Q: The target is a C-type cytochrome from Acidobacteriota, with this sequence: MLKPFFALPALVVLAFPPQQPVPATPAPATGNMANPVKPTAESQAKAKKMYGYDCAMCHGPTGDGKGDIAMKPAPKDLTDPSSLKDMSDADLFAIIKTGKGQMPGDGDRLKDDDLWNMVIYVRSLAKK

The starting minibinder is: SEEKERIKEAILEVLEEYKELLEKFKSVPNADPDDVEKNEFRYYTLEKMIEMGMFDEEFLKALEKFYEELAEKYAKLN

The two are predicted to dock like this:
Amino acid sequence: MLKPFFALPALVVLAFPPQQPVPATPAPATGNMANPVKPTAESQAKAKKMYGYDCAMCHGPTGDGKGDIAMKPAPKDLTDPSSLKDMSDADLFAIIKTGKGQMPGDGDRLKDDDLWNMVIYVRSLAKK
Amino acid sequence: SEEKERIKEAILEVLEEYKELLEKFKSVPNADPDDVEKNEFRYYTLEKMIEMGMFDEEFLKALEKFYEELAEKYAKLN
């Protein structure tokens, strides 16, 4: 039995009035909101462990973008405090949850609270 | 092109070997649970990157390194 089917014809595509917003930004769910979780020693230890398992392979164990997988382009240097200065916590949450480009998302493995704590941990990698 | 196909096939082969090794490692009674969890997360992420089209030589080198690291830990348990 054939599963669906041709996409809705790319019909919507051809009659673009002025631009619709980028669909890759789910941010509106948590848009301008501050990070809703409060970190604890336990939550940050978990975030550090998960970072080491899953993020460090590309981002490096310190966040410098020099992981065992040599990405092209290299990830931003998270130890540089300017790397994320223009990104809200909600922006980072969305990127970690859903992925971006060649960075896979973690939303199917980590709960939202874990992802929010990961945002805090990732910002903590910046040099003071 | 032909070199790209060779790298792709090598990646898929090493990924399969890594999965098989991980299953053997999980069956060892005294395997460190943290090593099991780490390699399960790592395997999942590598598989997702392959699904997203990661087929370059740097990825293959990293995958081979990860396989060798797990193989060393497995050998210490036997």
């Amino acid at each position: 039995m054939l599963k669906p089917f041709f996409a809705l014809p790319a019909l919507v595509v051809l009659a673009f009035p002025p631009q619709q917003p980028v669909p890759a930004t789910p941010a509106p769910a948590t848009g301008n909101m501050a990070n809703p979780v409060k970190p604890t020693a336990e939550s940050q230890a978990k975030a550090k462990k998960m970072y080491g398992y899953d993020c460090a392979m590309c981002h490096g164990p310190t966040g410098d973008g020099k992981g065992d997988i040599a990405m092209k382009p290299a990830p931003k240097d998270l130890t540089d405090p300017s790397s994320l200065k223009d990104m809200s916590d909600a922006d980072l949450f969305a990127i970690i949850k859903t992925g971006k480009g060649q960075m896979p998302g973690d939303g199917d493995r980590l709960k939202d609270d874990d992802l929010w704590n990961m945002v805090i941990y990732v910002r903590s990698l910046a040099k003071k | 092109s032909e070199e790209k196909e060779r790298i792709k096939e090598a990646i898929l082969e090493v990924l399969e070997e890594y999965k098989e090794l991980l299953e053997k490692f999980k069956s060892v009674p005294n395997a460190d649970p943290d090593d099991v969890e780490k390699n399960e997360f790592r395997y999942y992420t590598l598989e997702k990157m392959i699904e997203m089209g990661m087929f370059d030589e740097e990825f293959l080198k990293a995958l081979e390194k990860f396989y060798e690291e797990l193989a060393e830990k497995y050998a210490k348990l036997n």

A: Every structure and binding effect discussed here is computed, not measured.

Q: In the binder, Glu37 hydrogen-bonds to target Tyr53, Arg42 rests on target Met57, and Phe66 lies against target Met57, Asp68 and Ile69. What do Glu37→Ile, Arg42→Leu and Phe66→Leu do together?

A: They are predicted to be strongly deleterious. No reliable pose emerges, so the new contacts are unknown and no single mutation can be blamed.

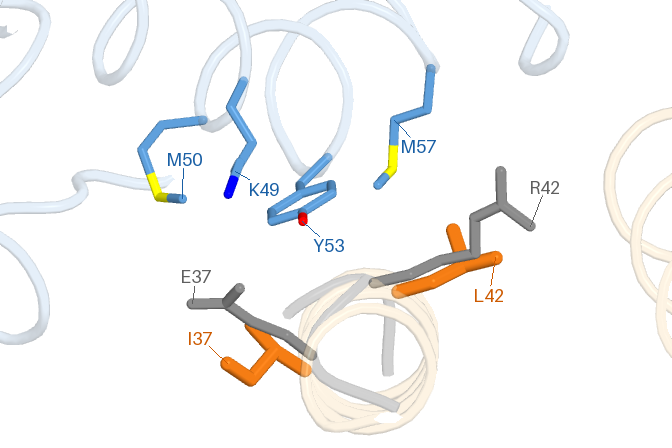
Glu37→Ile and Arg42→Leu overlaid on the earlier pose, with old side chains gray, new ones orange, and target Lys49, Met50, Tyr53 and Met57 blue. These views use one predicted model apiece and draw its polar contacts as dashes; the discussion ignores those that don't recur across predictions.

Q: Binder Phe41 touches target Met50, Tyr53 and Arg109, and binder Met52 touches target Gln102 and Pro104. What about Phe41→Leu and Met52→Ile, along with Arg42→Ser?

A: Computed binding goes down sharply. Leu41 loses target Met50 and Ile52 loses target Pro104, while Ser42 trades target Met57 for a hydrogen bond to the Tyr53 backbone. Thinner packing across these sites may be responsible.

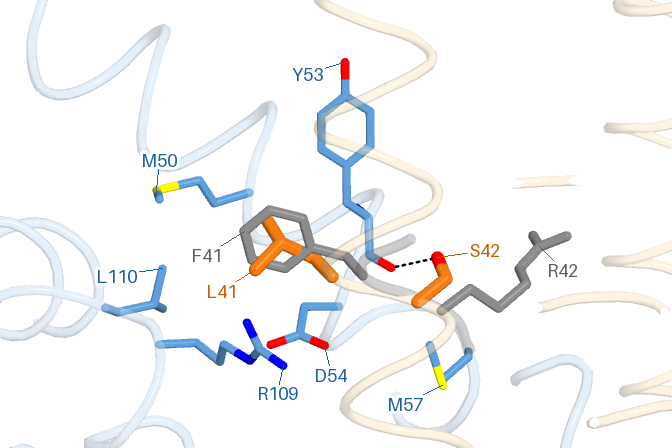
Phe41→Leu and Arg42→Ser near target Met50, Tyr53, Met57 and Arg109.

Q: Binder Lys48 lies on target Pro104 and forms a salt bridge with Asp108, whereas binder Asp34 and Leu46 only graze the target. How do Asp34→Met, Leu46→Met and Lys48→Tyr fare?

A: The modelled interaction gets much weaker. Removing the salt bridge could contribute, but the binder's placement is too uncertain to tell.

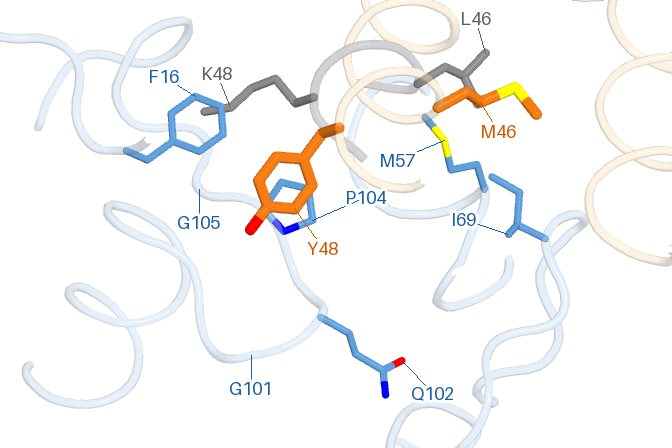
Lys48→Tyr and Leu46→Met with target Met57, Ile69, Gln102 and Pro104.

Q: What does Phe41→Leu do alone, replacing the ring beside target Met50, Tyr53 and Arg109?

A: It is expected to reduce affinity. Leucine reaches all three, but the backbone hydrogen bond to target Arg109 disappears, as do hydrogen bonds from binder Glu37 and Thr45. The smaller side chain may support this polar network less well.

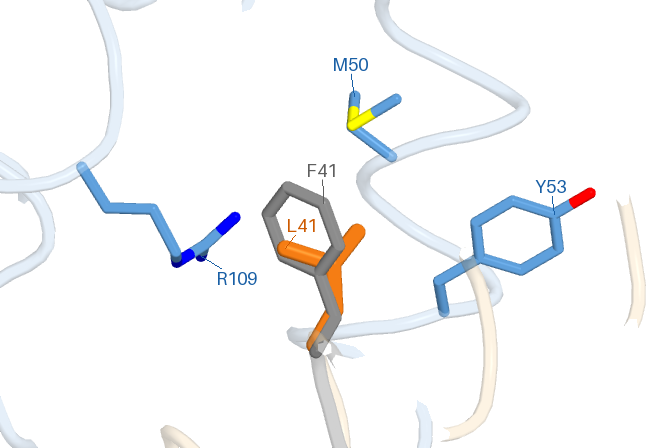
Phe41→Leu among target Met50, Tyr53 and Arg109.

Q: Binder Thr45 hydrogen-bonds to target Asp54 and Arg109 and sits against Met57. What happens with Thr45→Gly?

A: Computed binding goes down. Glycine scarcely reaches the target, and binder Arg42, Met49 and Met54 also lose contacts. Removing the side chain probably leaves a gap, and glycine tends to destabilize helices.

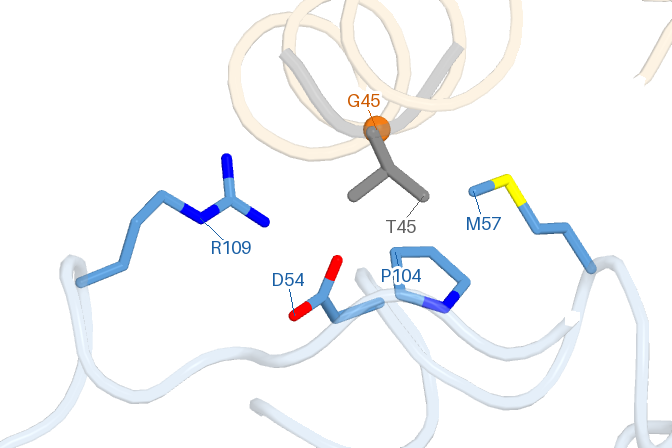
Thr45→Gly with target Asp54, Met57, Pro104 and Arg109.

Q: Binder Met49 nestles against target Cys58, Ile69, Met71 and Pro104. What if Met49→Ile comes with Phe41→Glu and Thr45→His?

A: The combination is predicted to be deleterious. Glu41 pairs with target Arg109 but sits near negatively charged Asp54. His45 hydrogen-bonds to target Asp106, Ile49 keeps only target Ile69, and binder Lys48 loses its salt bridge. Repulsion and lost packing could both contribute.

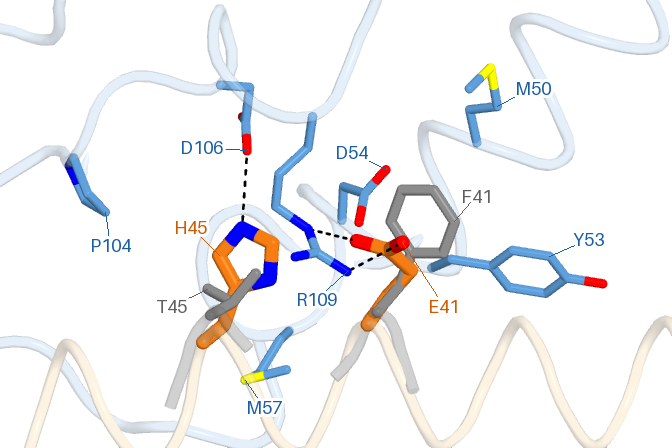
Phe41→Glu and Thr45→His near target Tyr53, Asp54, Asp106 and Arg109.

Q: Binder Leu46 just brushes target Met57 and Ile69. How does Leu46→Phe turn out?

A: The modelled interaction gets weaker. Phe46 settles against target Ile69, but binder Phe66 loses that same contact and binder Met49 leaves target Pro104. The ring seems to displace its neighbours.

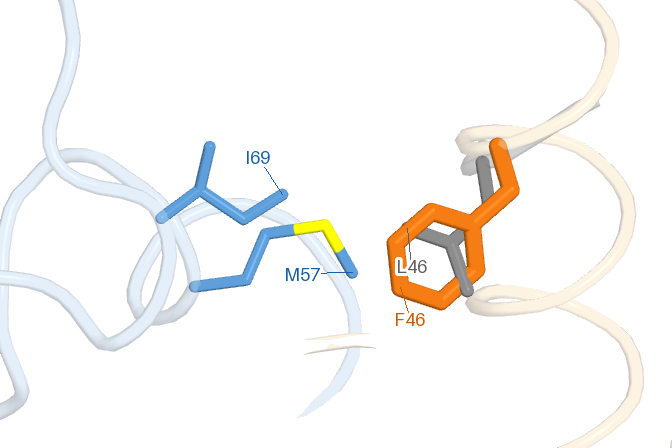
Leu46→Phe beside target Met57 and Ile69.

Q: Tyr44, on the binder's second helix, hydrogen-bonds to target Asp108 and leans on both Asp108 and Arg109. What about Tyr44→Gln?

A: This is predicted to be beneficial, and the design replaces the starting binder as the running best. Gln44 keeps target Arg109 and gives up Asp108, while binder Lys48 gains a hydrogen bond to the target Gly105 backbone, despite nearing positively charged Arg109. A slimmer polar residue may let the helix sit better against this target loop.

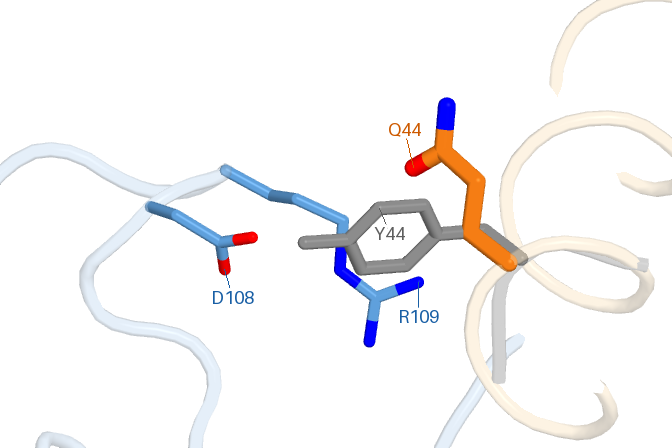
Tyr44→Gln beside target Asp108 and Arg109.

Q: With Gln44 carried forward, binder Leu46 only skims target Ile69. What does Leu46→Met do?

A: It is predicted to be neutral and is not kept. Methionine makes only glancing contact with target Met57 and Ile69, which suggests a position at the interface's edge.

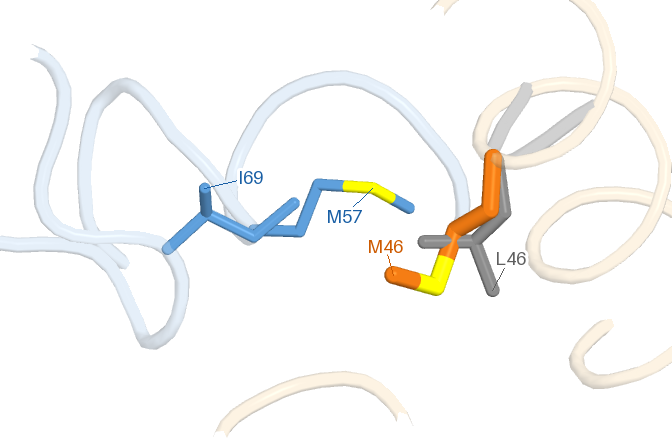
Leu46→Met near target Met57 and Ile69.

Q: Binder Phe41 now touches target Met50, Arg109 and Leu110. Binder Met49 retains its original contacts, and binder Glu58 rests on target Ala70. What follows from Phe41→Arg, Met49→Leu and Glu58→Asp?

A: Computed binding goes up greatly, and all three enter the running best. Arg41 forms a salt bridge with target Asp54 and lies along Met50 and Tyr53. Leu49 keeps only target Pro104, and Asp58 adds a salt bridge to target Lys72. Better charge pairing is a plausible reason, though this design cannot apportion the credit.

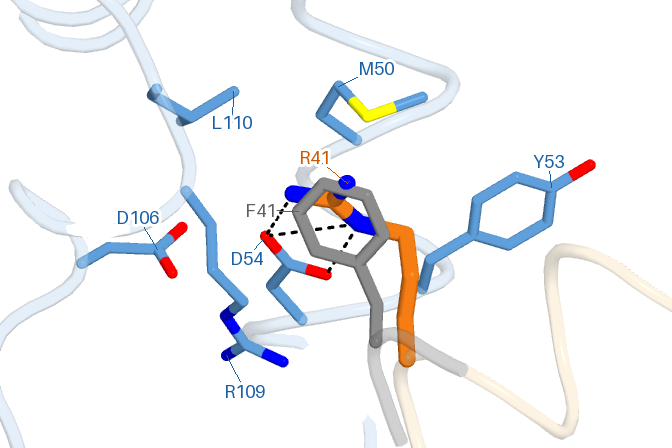
Phe41→Arg among target Met50, Tyr53, Asp54 and Arg109.

Q: Given that binder Arg41 engages target Met50, Tyr53, Asp54 and Arg109, how does Arg41→Lys compare?

A: It is expected to reduce affinity. Lysine retains target Tyr53 and the backbone hydrogen bond to Arg109, but loses Met50 and the Asp54 salt bridge. Positive charge alone appears insufficient: arginine's longer reach and flat guanidinium group probably matter.

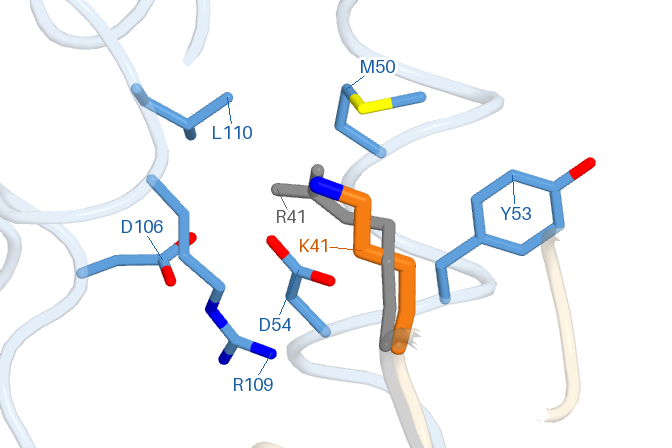
Arg41→Lys with target Met50, Tyr53, Asp54 and Arg109.

Q: In the binder, Lys38 lies on target Tyr53, Gln44 now hydrogen-bonds to target Arg109, and Met52 covers target Gln102 and Pro104. What about Lys38→Ile, Gln44→Lys and Met52→Gln?

A: Together they weaken the modelled interaction. Ile38 still meets target Tyr53, but Lys44 and Gln52 hardly engage the target. Lysine may be repelled by target Arg109, and glutamine may suit the nonpolar ring of target Pro104 poorly, though neither effect is isolated.

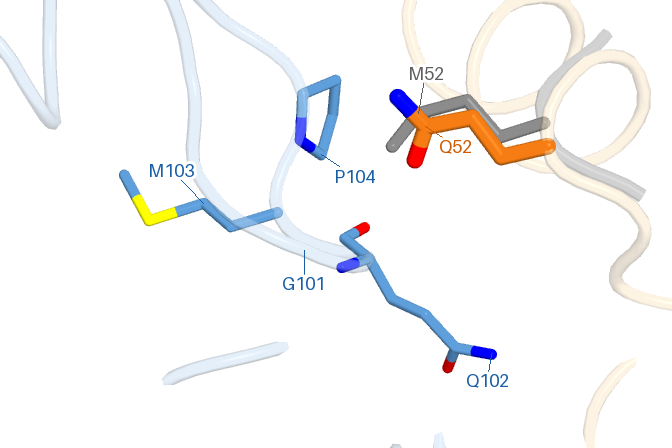
Met52→Gln near target Gly101, Gln102, Met103 and Pro104.

Q: And Leu46→Ile, where the binder's leucine has just a faint contact with target Ile69?

A: Computed binding stays about the same, so leucine remains. Isoleucine has no persistent target contact, and there was apparently little here to lose.

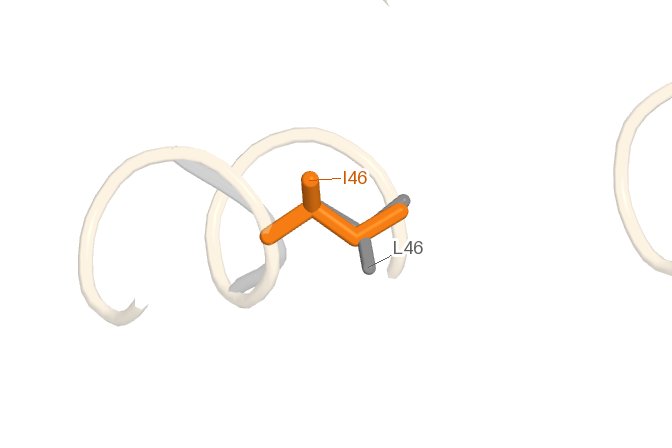
Leu46→Ile, with the earlier binder overlaid on the new pose and no target residue close enough to draw.

Q: Binder Lys48 contacts target Pro104, Gly105 and Asp108, binder Phe59 meets target Ile69, and binder Lys38 meets target Tyr53. How do Lys38→Val, Lys48→Trp and Phe59→Trp fare?

A: They are predicted to be deleterious. Val38 keeps target Tyr53, and Trp59 adds a hydrogen bond to the target Ala70 backbone. Trp48 lies against target Pro104 and Arg109 but lacks lysine's salt bridge and hydrogen bond, a loss that may outweigh the additions.

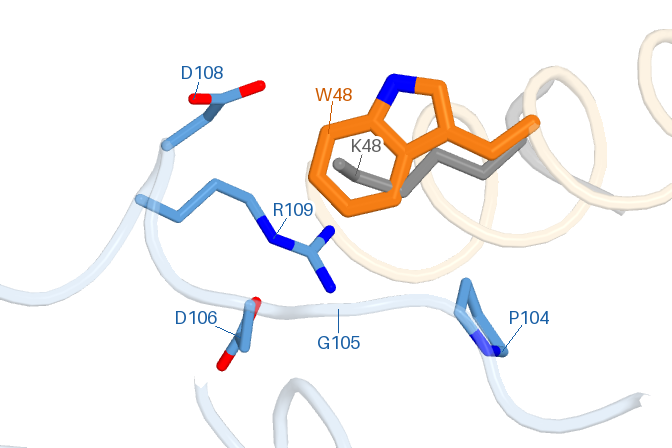
Lys48→Trp with target Pro104, Gly105, Asp108 and Arg109.

Q: Asp58, on the binder's third helix, touches target Ala70 and pairs with Lys72. What does the reversion Asp58→Glu do?

A: It is predicted to be neutral, and aspartate stays. Glutamate keeps target Ala70 without the salt bridge, so that bridge seems dispensable. The earlier large gain probably comes from Phe41→Arg, Met49→Leu or both.

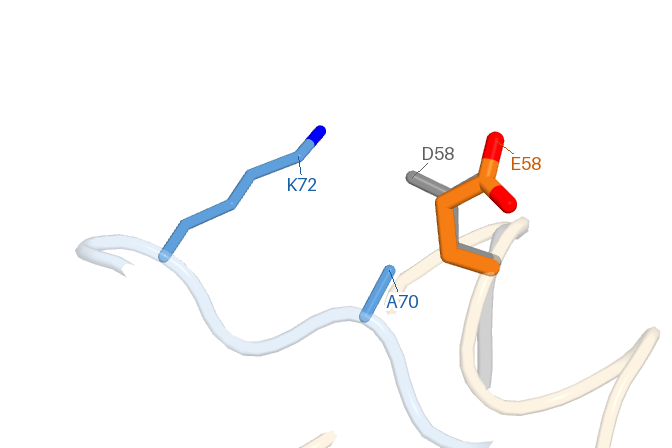
Asp58→Glu beside target Ala70 and Lys72.

Q: Binder Thr45 now rests on target Met57 and hydrogen-bonds to Arg109. What happens with Thr45→Ile?

A: Expected affinity is essentially unchanged, and threonine is retained. Isoleucine fits against target Asp54, Met57 and Arg109. Unlike glycine, it fills the space, and that packing may compensate for the missing hydroxyl.

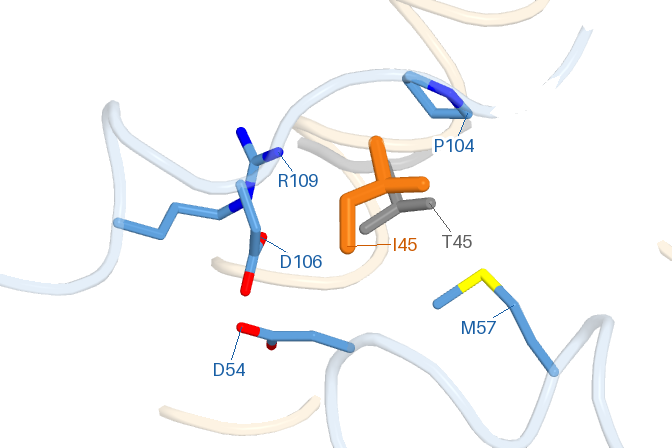
Thr45→Ile among target Asp54, Met57 and Arg109.

Q: Binder Ala62 touches target Ile69, binder Phe66 touches target Asp68 and Ile69, and binder Arg41 pairs with target Asp54. What about Arg41→Glu, Ala62→Asp and Phe66→Ser?

A: Computed binding drops steeply. Glu41 pairs with target Arg109 but again faces the like charge of Asp54. Asp62 hydrogen-bonds to the target Ala70 backbone, while Ser66 scarcely reaches target Ile69. Repulsion and lost aromatic packing may together outweigh new salt bridges elsewhere.

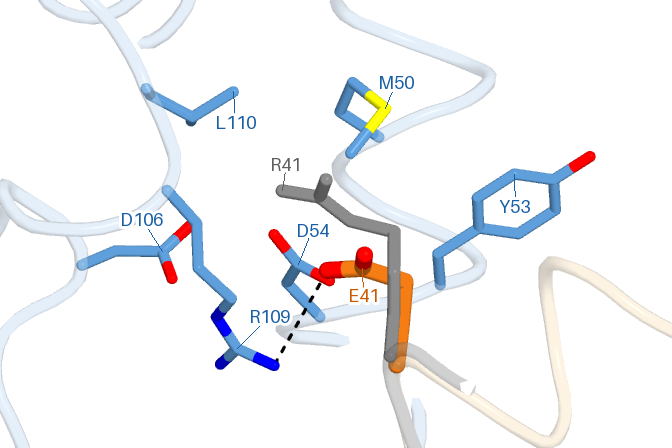
Arg41→Glu near target Met50, Tyr53, Asp54 and Arg109.

Q: Asp56, in a binder loop, has only marginal contact with target Lys72. How does Asp56→Asn turn out?

A: The modelled interaction is about as strong as before, and the mutation is not kept. Asparagine makes no lasting target contact, so this charge seems to matter little.

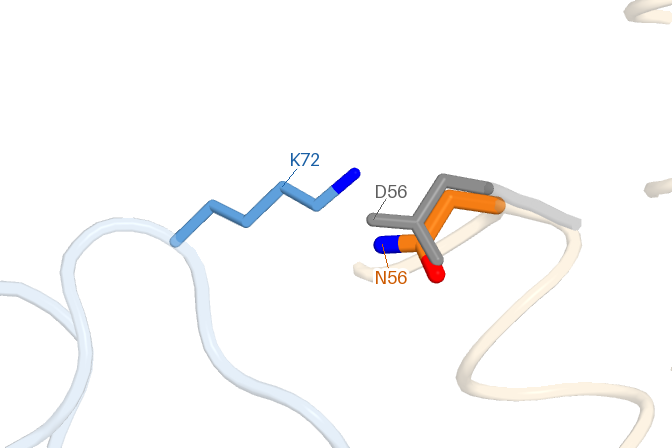
Asp56→Asn near target Lys72.

Q: What does Arg41→Pro do, replacing the binder residue that contacts target Met50, Tyr53, Asp54 and Arg109?

A: It is expected to reduce affinity severely. Proline loses the salt bridge, the backbone hydrogen bond and nearly all the packing. It may also distort the second helix, as distant binder residues Asp58 and Ala62 lose contacts too.

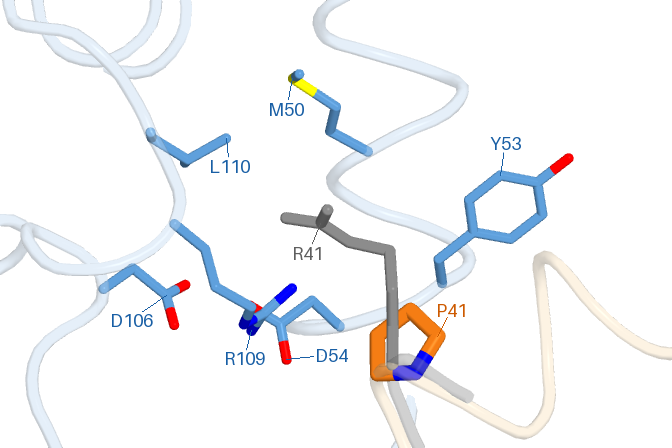
Arg41→Pro with target Met50, Tyr53, Asp54 and Arg109.

Q: Which design is best overall?

A: The one carrying Phe41→Arg, Tyr44→Gln, Met49→Leu and Glu58→Asp. Its predicted binding is far stronger than the starting binder's, and its interface is modelled with confidence.

Its sequence is: SEEKERIKEAILEVLEEYKELLEKFKSVPNADPDDVEKNERRYQTLEKLIEMGMFDEDFLKALEKFYEELAEKYAKLN

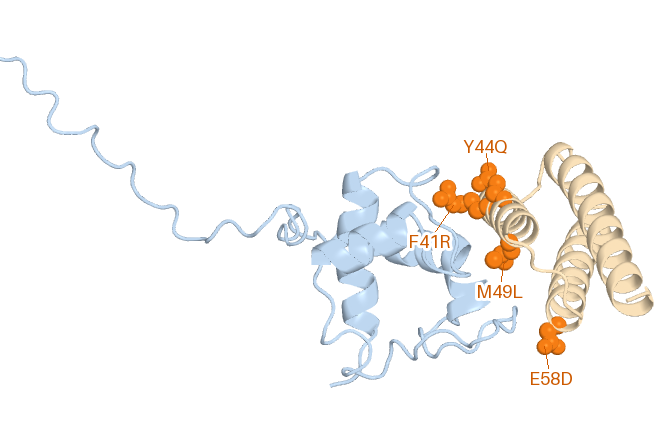
The final complex, with the target pale blue, the binder pale orange and side chains that differ from the start as orange spheres.

Q: What does this target want from a binder?

A: The predictions favor a second helix that combines packing with well-placed polar groups. The clearest preference is arginine at binder position 41, reaching target Asp54 while lying along Met50 and Tyr53. Glutamine is favored over tyrosine at 44, beside target Arg109, and either threonine or isoleucine serves at 45, against target Met57.

The best model also has binder Lys48 engaging target Gly105 and Asp108, and nonpolar binder Leu49 and Met52 covering target Pro104. On the binder's third helix, Phe59, Ala62 and Phe66 gather around target Ile69, and Lys65 pairs with target Asp68. These preferences are less certain, because none of these positions is mutated alone. Binder positions 56 and 58 accept conservative swaps, and 46 accepts leucine, methionine or isoleucine.

The predictions argue against proline, leucine or lysine at 41, glycine at 45 and phenylalanine at 46. Glutamate at 41, next to target Asp54, also looks unfavorable, though it appears only alongside other mutations.